# Design review: a minibinder against a Eubacteriales DUF7723 domain-containing protein

Target sequence: MKLQDKKKIADEADMIINGYAFTKKEDKVFVVHLESFHHVAVIFHDNIIETNMDEIECQIVLDYYHKNKEFLEKNYAEVL

Starting binder, 73 residues: NNLHHRLREWRIRLRLRPPGARRPQLASYRLLIPESVSEGASFRIARRVGRDMARRNGVDPDSEDATIEVTLQ

Folding the sequences together gives this model.
């Protein structure tokens, strides 16, 4: 993955937490680890359904997701 | 009526040091606010959202453990 692709992914992400970019697309959330370029996950119904991450990294990503999912879901003119 | 909401994109950037953290937590969020909301009001809304994000991460937004930056994209 090129450096320009990393910047585009970061600029288009709905949220980024400690280098993990989360992008909401329809009913799924796509997760990319910006430093590695190769670690990815797909979240569906609050669970990772496809990934090449190990179990420890998956737990980190899920913790970030659940802690912040309301901001991901309500990113339009938010008054929380 | 073909009027569609036009949105301005804001980016909320956080640098947080929660209690016991060895490294600062870096976070960035996209927030879309209708153009009908003034830029001044939009800034205040985005900053309030950022402060709420800090609190949910266990960090007092008024402390030196939180840096909150809001930018119009």
């Amino acid at each position: 993955m090129k450096l320009q692709d990393k910047k585009k992914i970061a600029d288009e992400a709905d949220m980024i937490i400690n280098g993990y970019a989360f992008t909401k697309k329809e009913d799924k959330v796509f997760v990319v680890h910006l430093e590695s370029f190769h670690h990815v996950a797909v979240i569906f119904h609050d669970n990772i359904i496809e990934t090449n991450m190990d179990e420890i990294e998956c737990q980190i990503v899920l913790d970030y997701y659940h802690k912040n999912k309301e901001f991901l879901e309500k990113n339009y003119a938010e008054v929380l | 009526n073909n009027l569609h909401h036009r949105l301005r994109e804001w980016r909320i950037r956080l640098r947080l040091r929660p209690p016991g953290a060895r490294r600062p937590q870096l976070a960035s969020y996209r927030l879309l606010i209708p153009e009908s909301v003034s830029e001044g009001a939009s800034f205040r809304i985005a900053r309030r959202v950022g402060r709420d994000m800090a609190r949910r991460n266990g960090v007092d937004p008024d402390s030196e453990d939180a840096t909150i930056e809001v930018t119009l994209q």

The site combined a target strand, D14 to I17, with a helical surface bearing N68, E70 and F71. The binder's second strand paired with the target backbone at D14, I16 and N18, while M53 and R56 of its helix rested on target F71.

All structures and outcomes here were computed, and none was measured in an experiment. Each mutant was built on the current lead, initially the starting binder, and substitutions always refer to binder residues.

## 1. L26M, A27V, R30Y and L32F

In the second strand, L26, R30 and L32 had backbone hydrogen bonds to target N18, D14 and N75, respectively. R30 also formed a salt bridge with target D14, and A27 grazed target I16 and I17. Predicted binding was far weaker. The mutant had no reliable placement, possibly because tyrosine could not offset the charge of target D14.

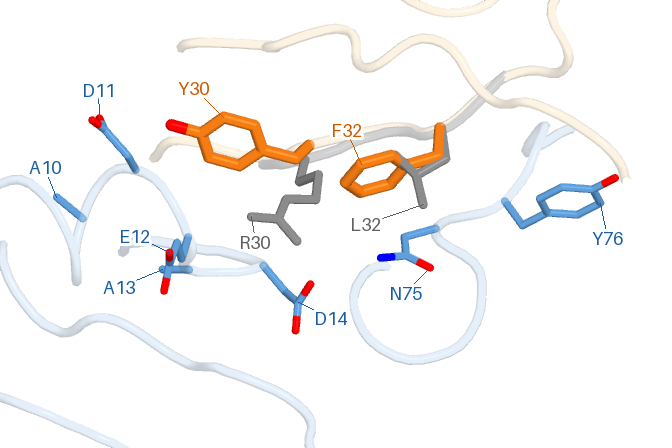
R30Y and L32F are overlaid on the earlier pose near target D14 and N75, with old side chains gray, new ones orange and target residues blue. The close-ups each come from a single predicted structure, whose polar contacts are dashed; some don't hold up in repeat predictions, and the text doesn't count them.

## 2. I33S and R48W

Strand residue I33 had no persistent target contact, and helix residue R48 only brushed target V79. The mutant underperformed severely in silico, and its position on the target was uncertain. Such sparse contacts did not explain the result.

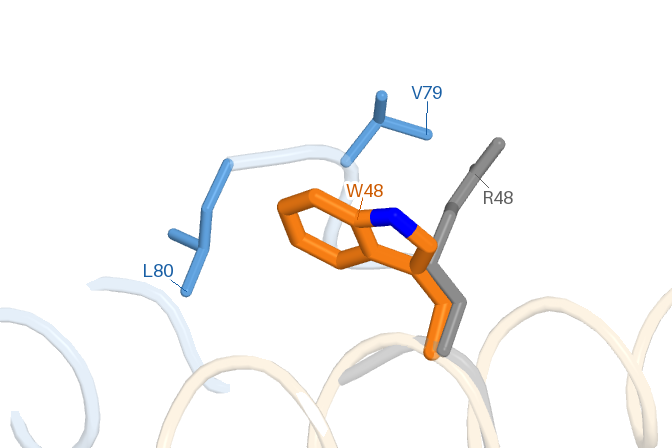
R48W is overlaid on the earlier pose beside target V79 and L80.

## 3. A27K and R56F

A27 lightly touched target I16 and I17, while R56 formed a salt bridge with target E70 and lay against F71. The predicted effect was strongly negative, and no dependable complex emerged. Losing the salt bridge or placing a charged lysine beside the isoleucines could each have been responsible.

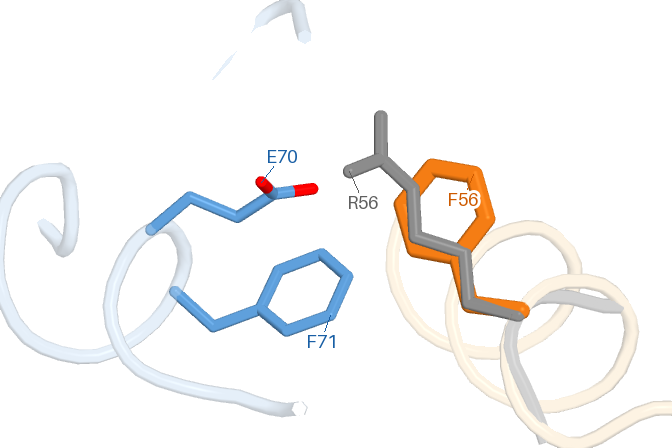
R56F is superimposed on the earlier pose near target E70 and F71.

## 4. Q25D and D52A

Q25, in the second strand, skimmed target I17 and N18, and D52, in the helix, scarcely reached target F71. This mutant outperformed the starting binder by a wide margin in silico and became the current lead.

D25 hydrogen-bonded to and packed against target N18, and A52 settled on target F71. Alanine favors helices and probably suited the aromatic ring better than a carboxylate did, but the contributions of the two substitutions could not be separated.

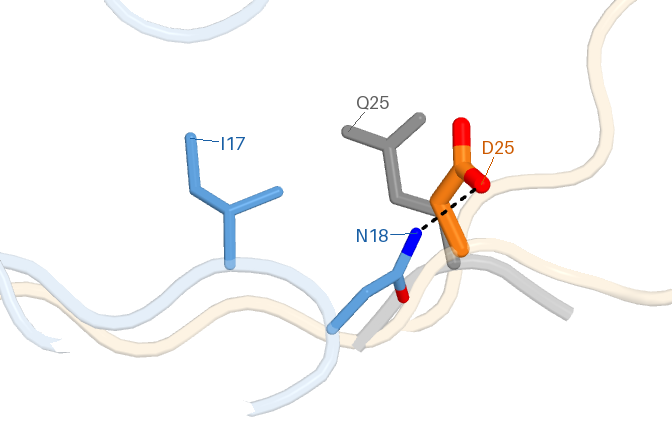
Q25D is shown with target I17 and N18.

## 5. R11W, R30G, L32E and I33L

R11, in the first strand, hydrogen-bonded to the backbone of target D11. R30 packed against target E12 and D14 and paired with the D14 backbone, L32 paired with target N75 and A77, and I33 touched A77. Predicted binding was much weaker, with no trustworthy pose. Among several possible causes, a flexible glycine may have loosened the paired strand.

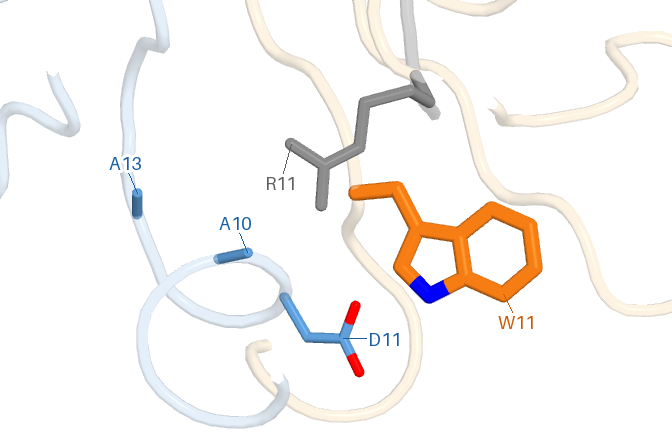
R11W is overlaid on the earlier pose near target A10, D11 and A13.

## 6. L7F and D25P

First-strand L7 rested on target Y76, and D25 hydrogen-bonded to target N18. The predicted effect was large and negative. Neither new residue held a steady contact, and neighboring L26 lost some of its hydrogen bonding to target N18. Proline lacks an amide hydrogen and may have distorted this end of the strand.

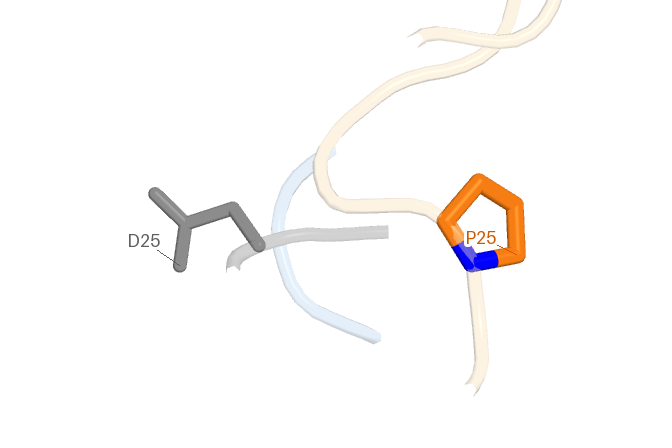
D25P is shown with the old binder laid onto the new pose and no target residue near enough to draw.

## 7. R11W, Y29V, L31T and I45Y

R11 bonded to the backbone of target D11. Y29 packed against target M15, F71 and N75 and hydrogen-bonded to the F71 and K74 backbones. L31 touched target N75, and helix residue I45 grazed target A77. The mutant greatly underperformed in silico and could not be placed with confidence. Shorter side chains at 29 and 31 may have removed useful packing.

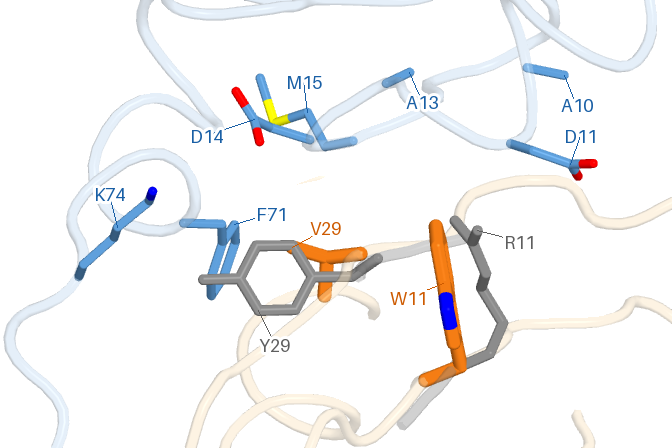
Y29V and R11W are shown with target D11, M15, F71 and K74.

## 8. D25Y and Y29S

D25 hydrogen-bonded to target N18, while Y29 spanned target M15, F71 and N75. Predicted binding weakened sharply. Y25 touched target N18 without the hydrogen bond, S29 kept only a bond to the backbone of target F71, and L32 lost its backbone pairing. Serine was probably too small and polar to cover target M15 and F71.

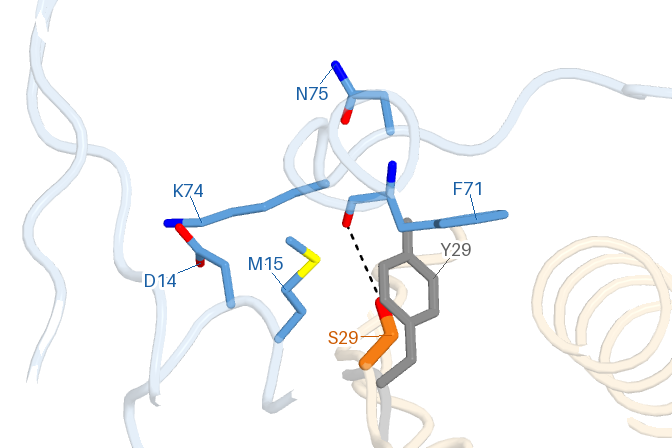
Y29S is shown among target M15, F71, K74 and N75.

## 9. L26M and A27S

L26 held target N18 through its backbone, and A27 made glancing contact with target I16 and I17. In silico, the mutant underperformed the current lead by a large margin. Yet M26 kept the backbone bonds, S27 packed against target I17, and I45 reached target L80, so the contacts offered no clear explanation.

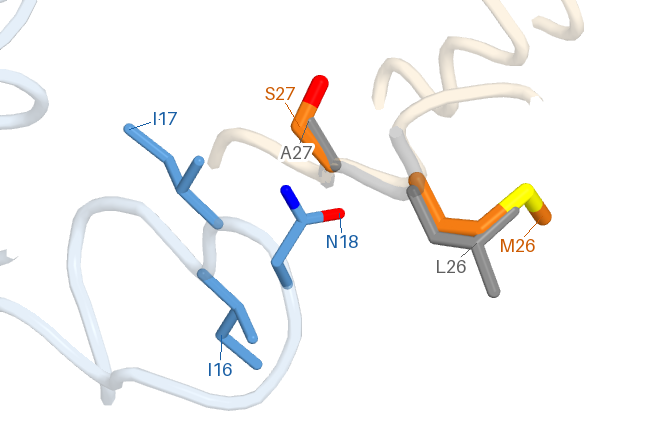
L26M and A27S are shown alongside target I16, I17 and N18.

## 10. R30V and M53A

R30 lay against target E12 and D14, and M53 against target F71. The predicted effect was heavily negative, leaving no credible bound arrangement. Removing a positive charge from an acidic patch and trimming the helix's hydrophobic face were both plausible causes.

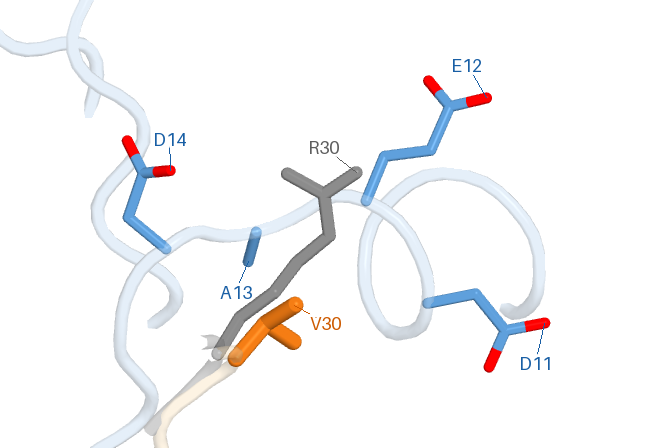
R30V is superimposed on the earlier pose beside target D11 to D14.

## 11. N1R and L32P

Terminal N1 had no lasting contact, whereas L32 paired with the backbone of target N75 and A77. Predicted binding was weaker. Neither new residue engaged the target steadily, and Y29 lost contact with target K74 and N75. Proline cannot donate a backbone hydrogen bond, which likely disrupted the local pairing.

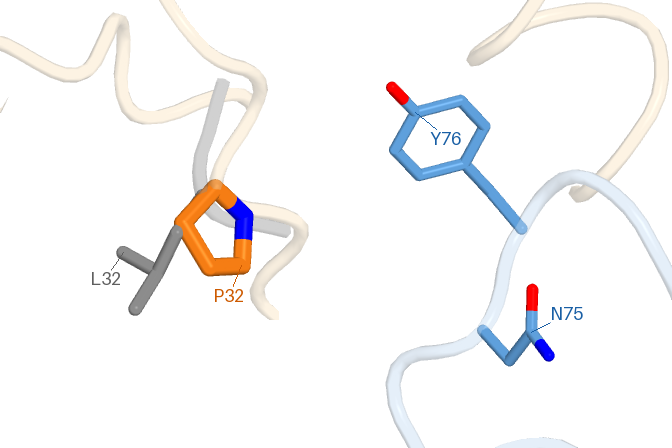
L32P is shown near target N75 and Y76.

## 12. Y29L and E35D

Y29 packed against target M15, F71 and N75 and bonded to the nearby backbone, while loop residue E35 had no regular partner. The mutant outperformed the current lead in silico, and both substitutions were carried forward.

L29 kept the packing on target M15 and F71 without the hydrogen bonds. M53 gained target M15 and I17, and I45 reached target L80, although L31 and L32 let go of target N75. The smaller leucine may have allowed the binder helix to sit closer.

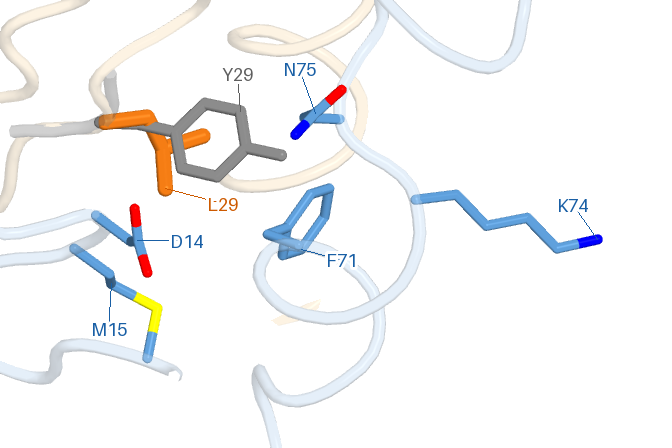
Y29L is shown with target M15, F71, K74 and N75.

## 13. L26Y, A27I, D35E and M53F

L26 paired with target N18, A27 brushed target I16 and I17, and D35 had no steady contact. M53 sat among target M15, I17, N68 and F71. Predicted binding was stronger, making this mutant the current lead.

Y26 preserved the backbone bonds, I27 packed against target I17, and F53 met target I17, N68 and F71, while E35 stayed free. S28 gained packing on target I16, though L29 left target F71. Larger hydrophobic side chains may have enclosed target I17 better, but no substitution was tested alone.

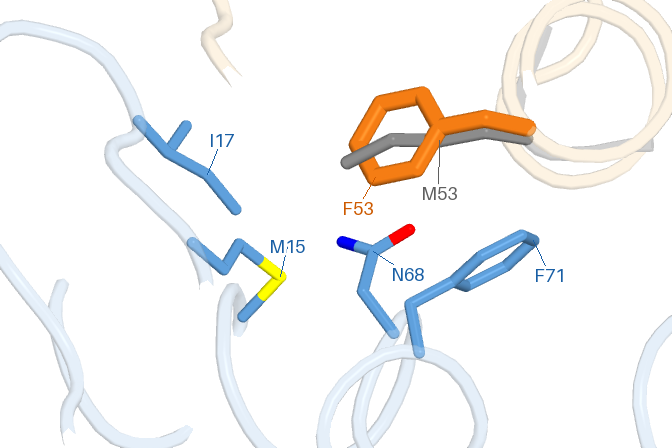
M53F is shown amid target M15, I17, N68 and F71.

## 14. D25N and Y26I

D25 and the backbone of Y26 hydrogen-bonded to target N18. The predicted effect was negative. N25 and I26 retained those contacts, but A52 lost target F71 and F53 lost target I17. This suggested that changes at the strand's end had shifted the seating of the helix.

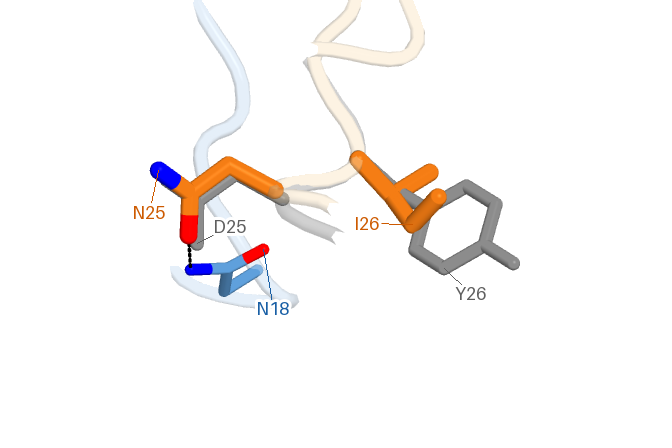
Y26I and D25N are shown beside target N18.

## 15. I45F and A52T

Along the binder helix, I45 rested on target Y76 and A52 on target F71. Predicted binding was far weaker. F45 touched target L80 instead, and T52 had no consistent contact. Threonine, branched and polar, may have fitted poorly against target F71, or the bulkier F45 may have displaced the helix.

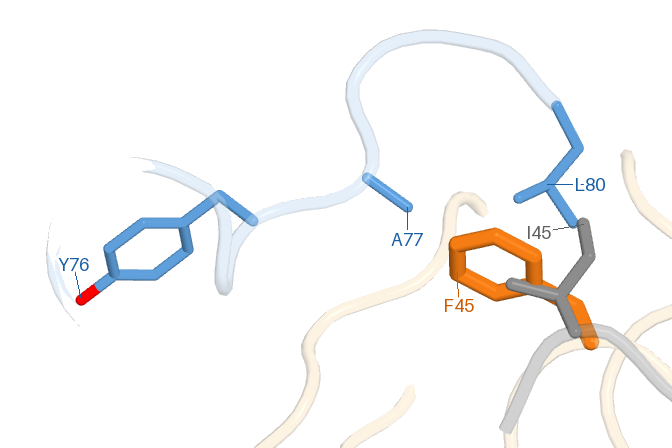
I45F is shown with target Y76, A77 and L80.

## 16. E9R and Y26A

First-strand E9 just reached target D11, and Y26 bonded to target N18 through its backbone. The mutant underperformed heavily in silico. R9 had no steady contact, and although A26 kept the backbone pairing, D25 lost target N18 and I27 lost target I17. A larger side chain at 26 may have helped keep its neighbors in place.

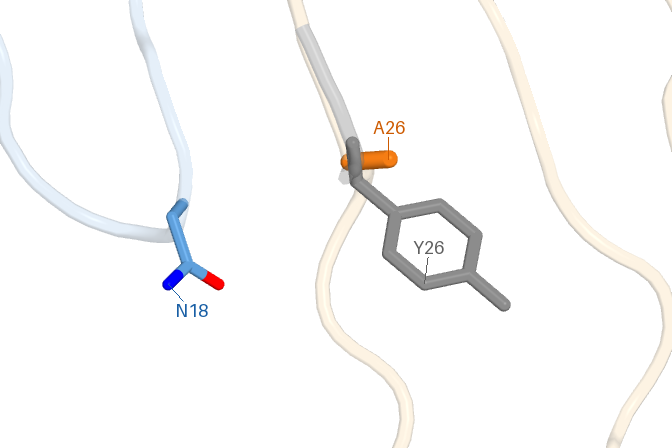
Y26A is shown next to target N18.

## The final design and what the predictions favor

The best design was mutant 13, whose predicted binding was far stronger than that of the starting binder. It carried Q25D, L26Y, A27I, Y29L, D52A and M53F, and its interface was modelled with confidence.

Final sequence: NNLHHRLREWRIRLRLRPPGARRPDYISLRLLIPESVSEGASFRIARRVGRAFARRNGVDPDSEDATIEVTLQ

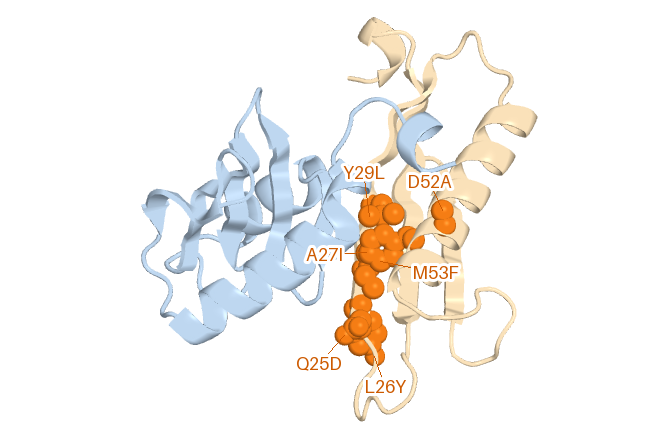
The whole final complex is shown with the target pale blue, the binder pale orange and side chains that differ from the start as orange spheres.

The predictions favor a binder strand whose positions 26, 28 and 30 pair with the backbone of target N18, I16 and D14. Along it, they favor aspartate at 25 for target N18, tyrosine at 26, aliphatic side chains at 27 and 29 for target I17 and M15, and arginine at 30 by the acidic stretch from D11 to D14. On the binder helix, they favor surrounding target F71 with hydrophobic V49, small A52, aromatic F53 and R56, which also forms a salt bridge with target E70.

Because substitutions always came in groups, each preference is an inference. With that caveat, the predictions argue against proline or glycine in the pairing strand, removing the arginines at 11, 30 or 56, polar residues at 27 or 52, and very short side chains at 26, 29 or 53.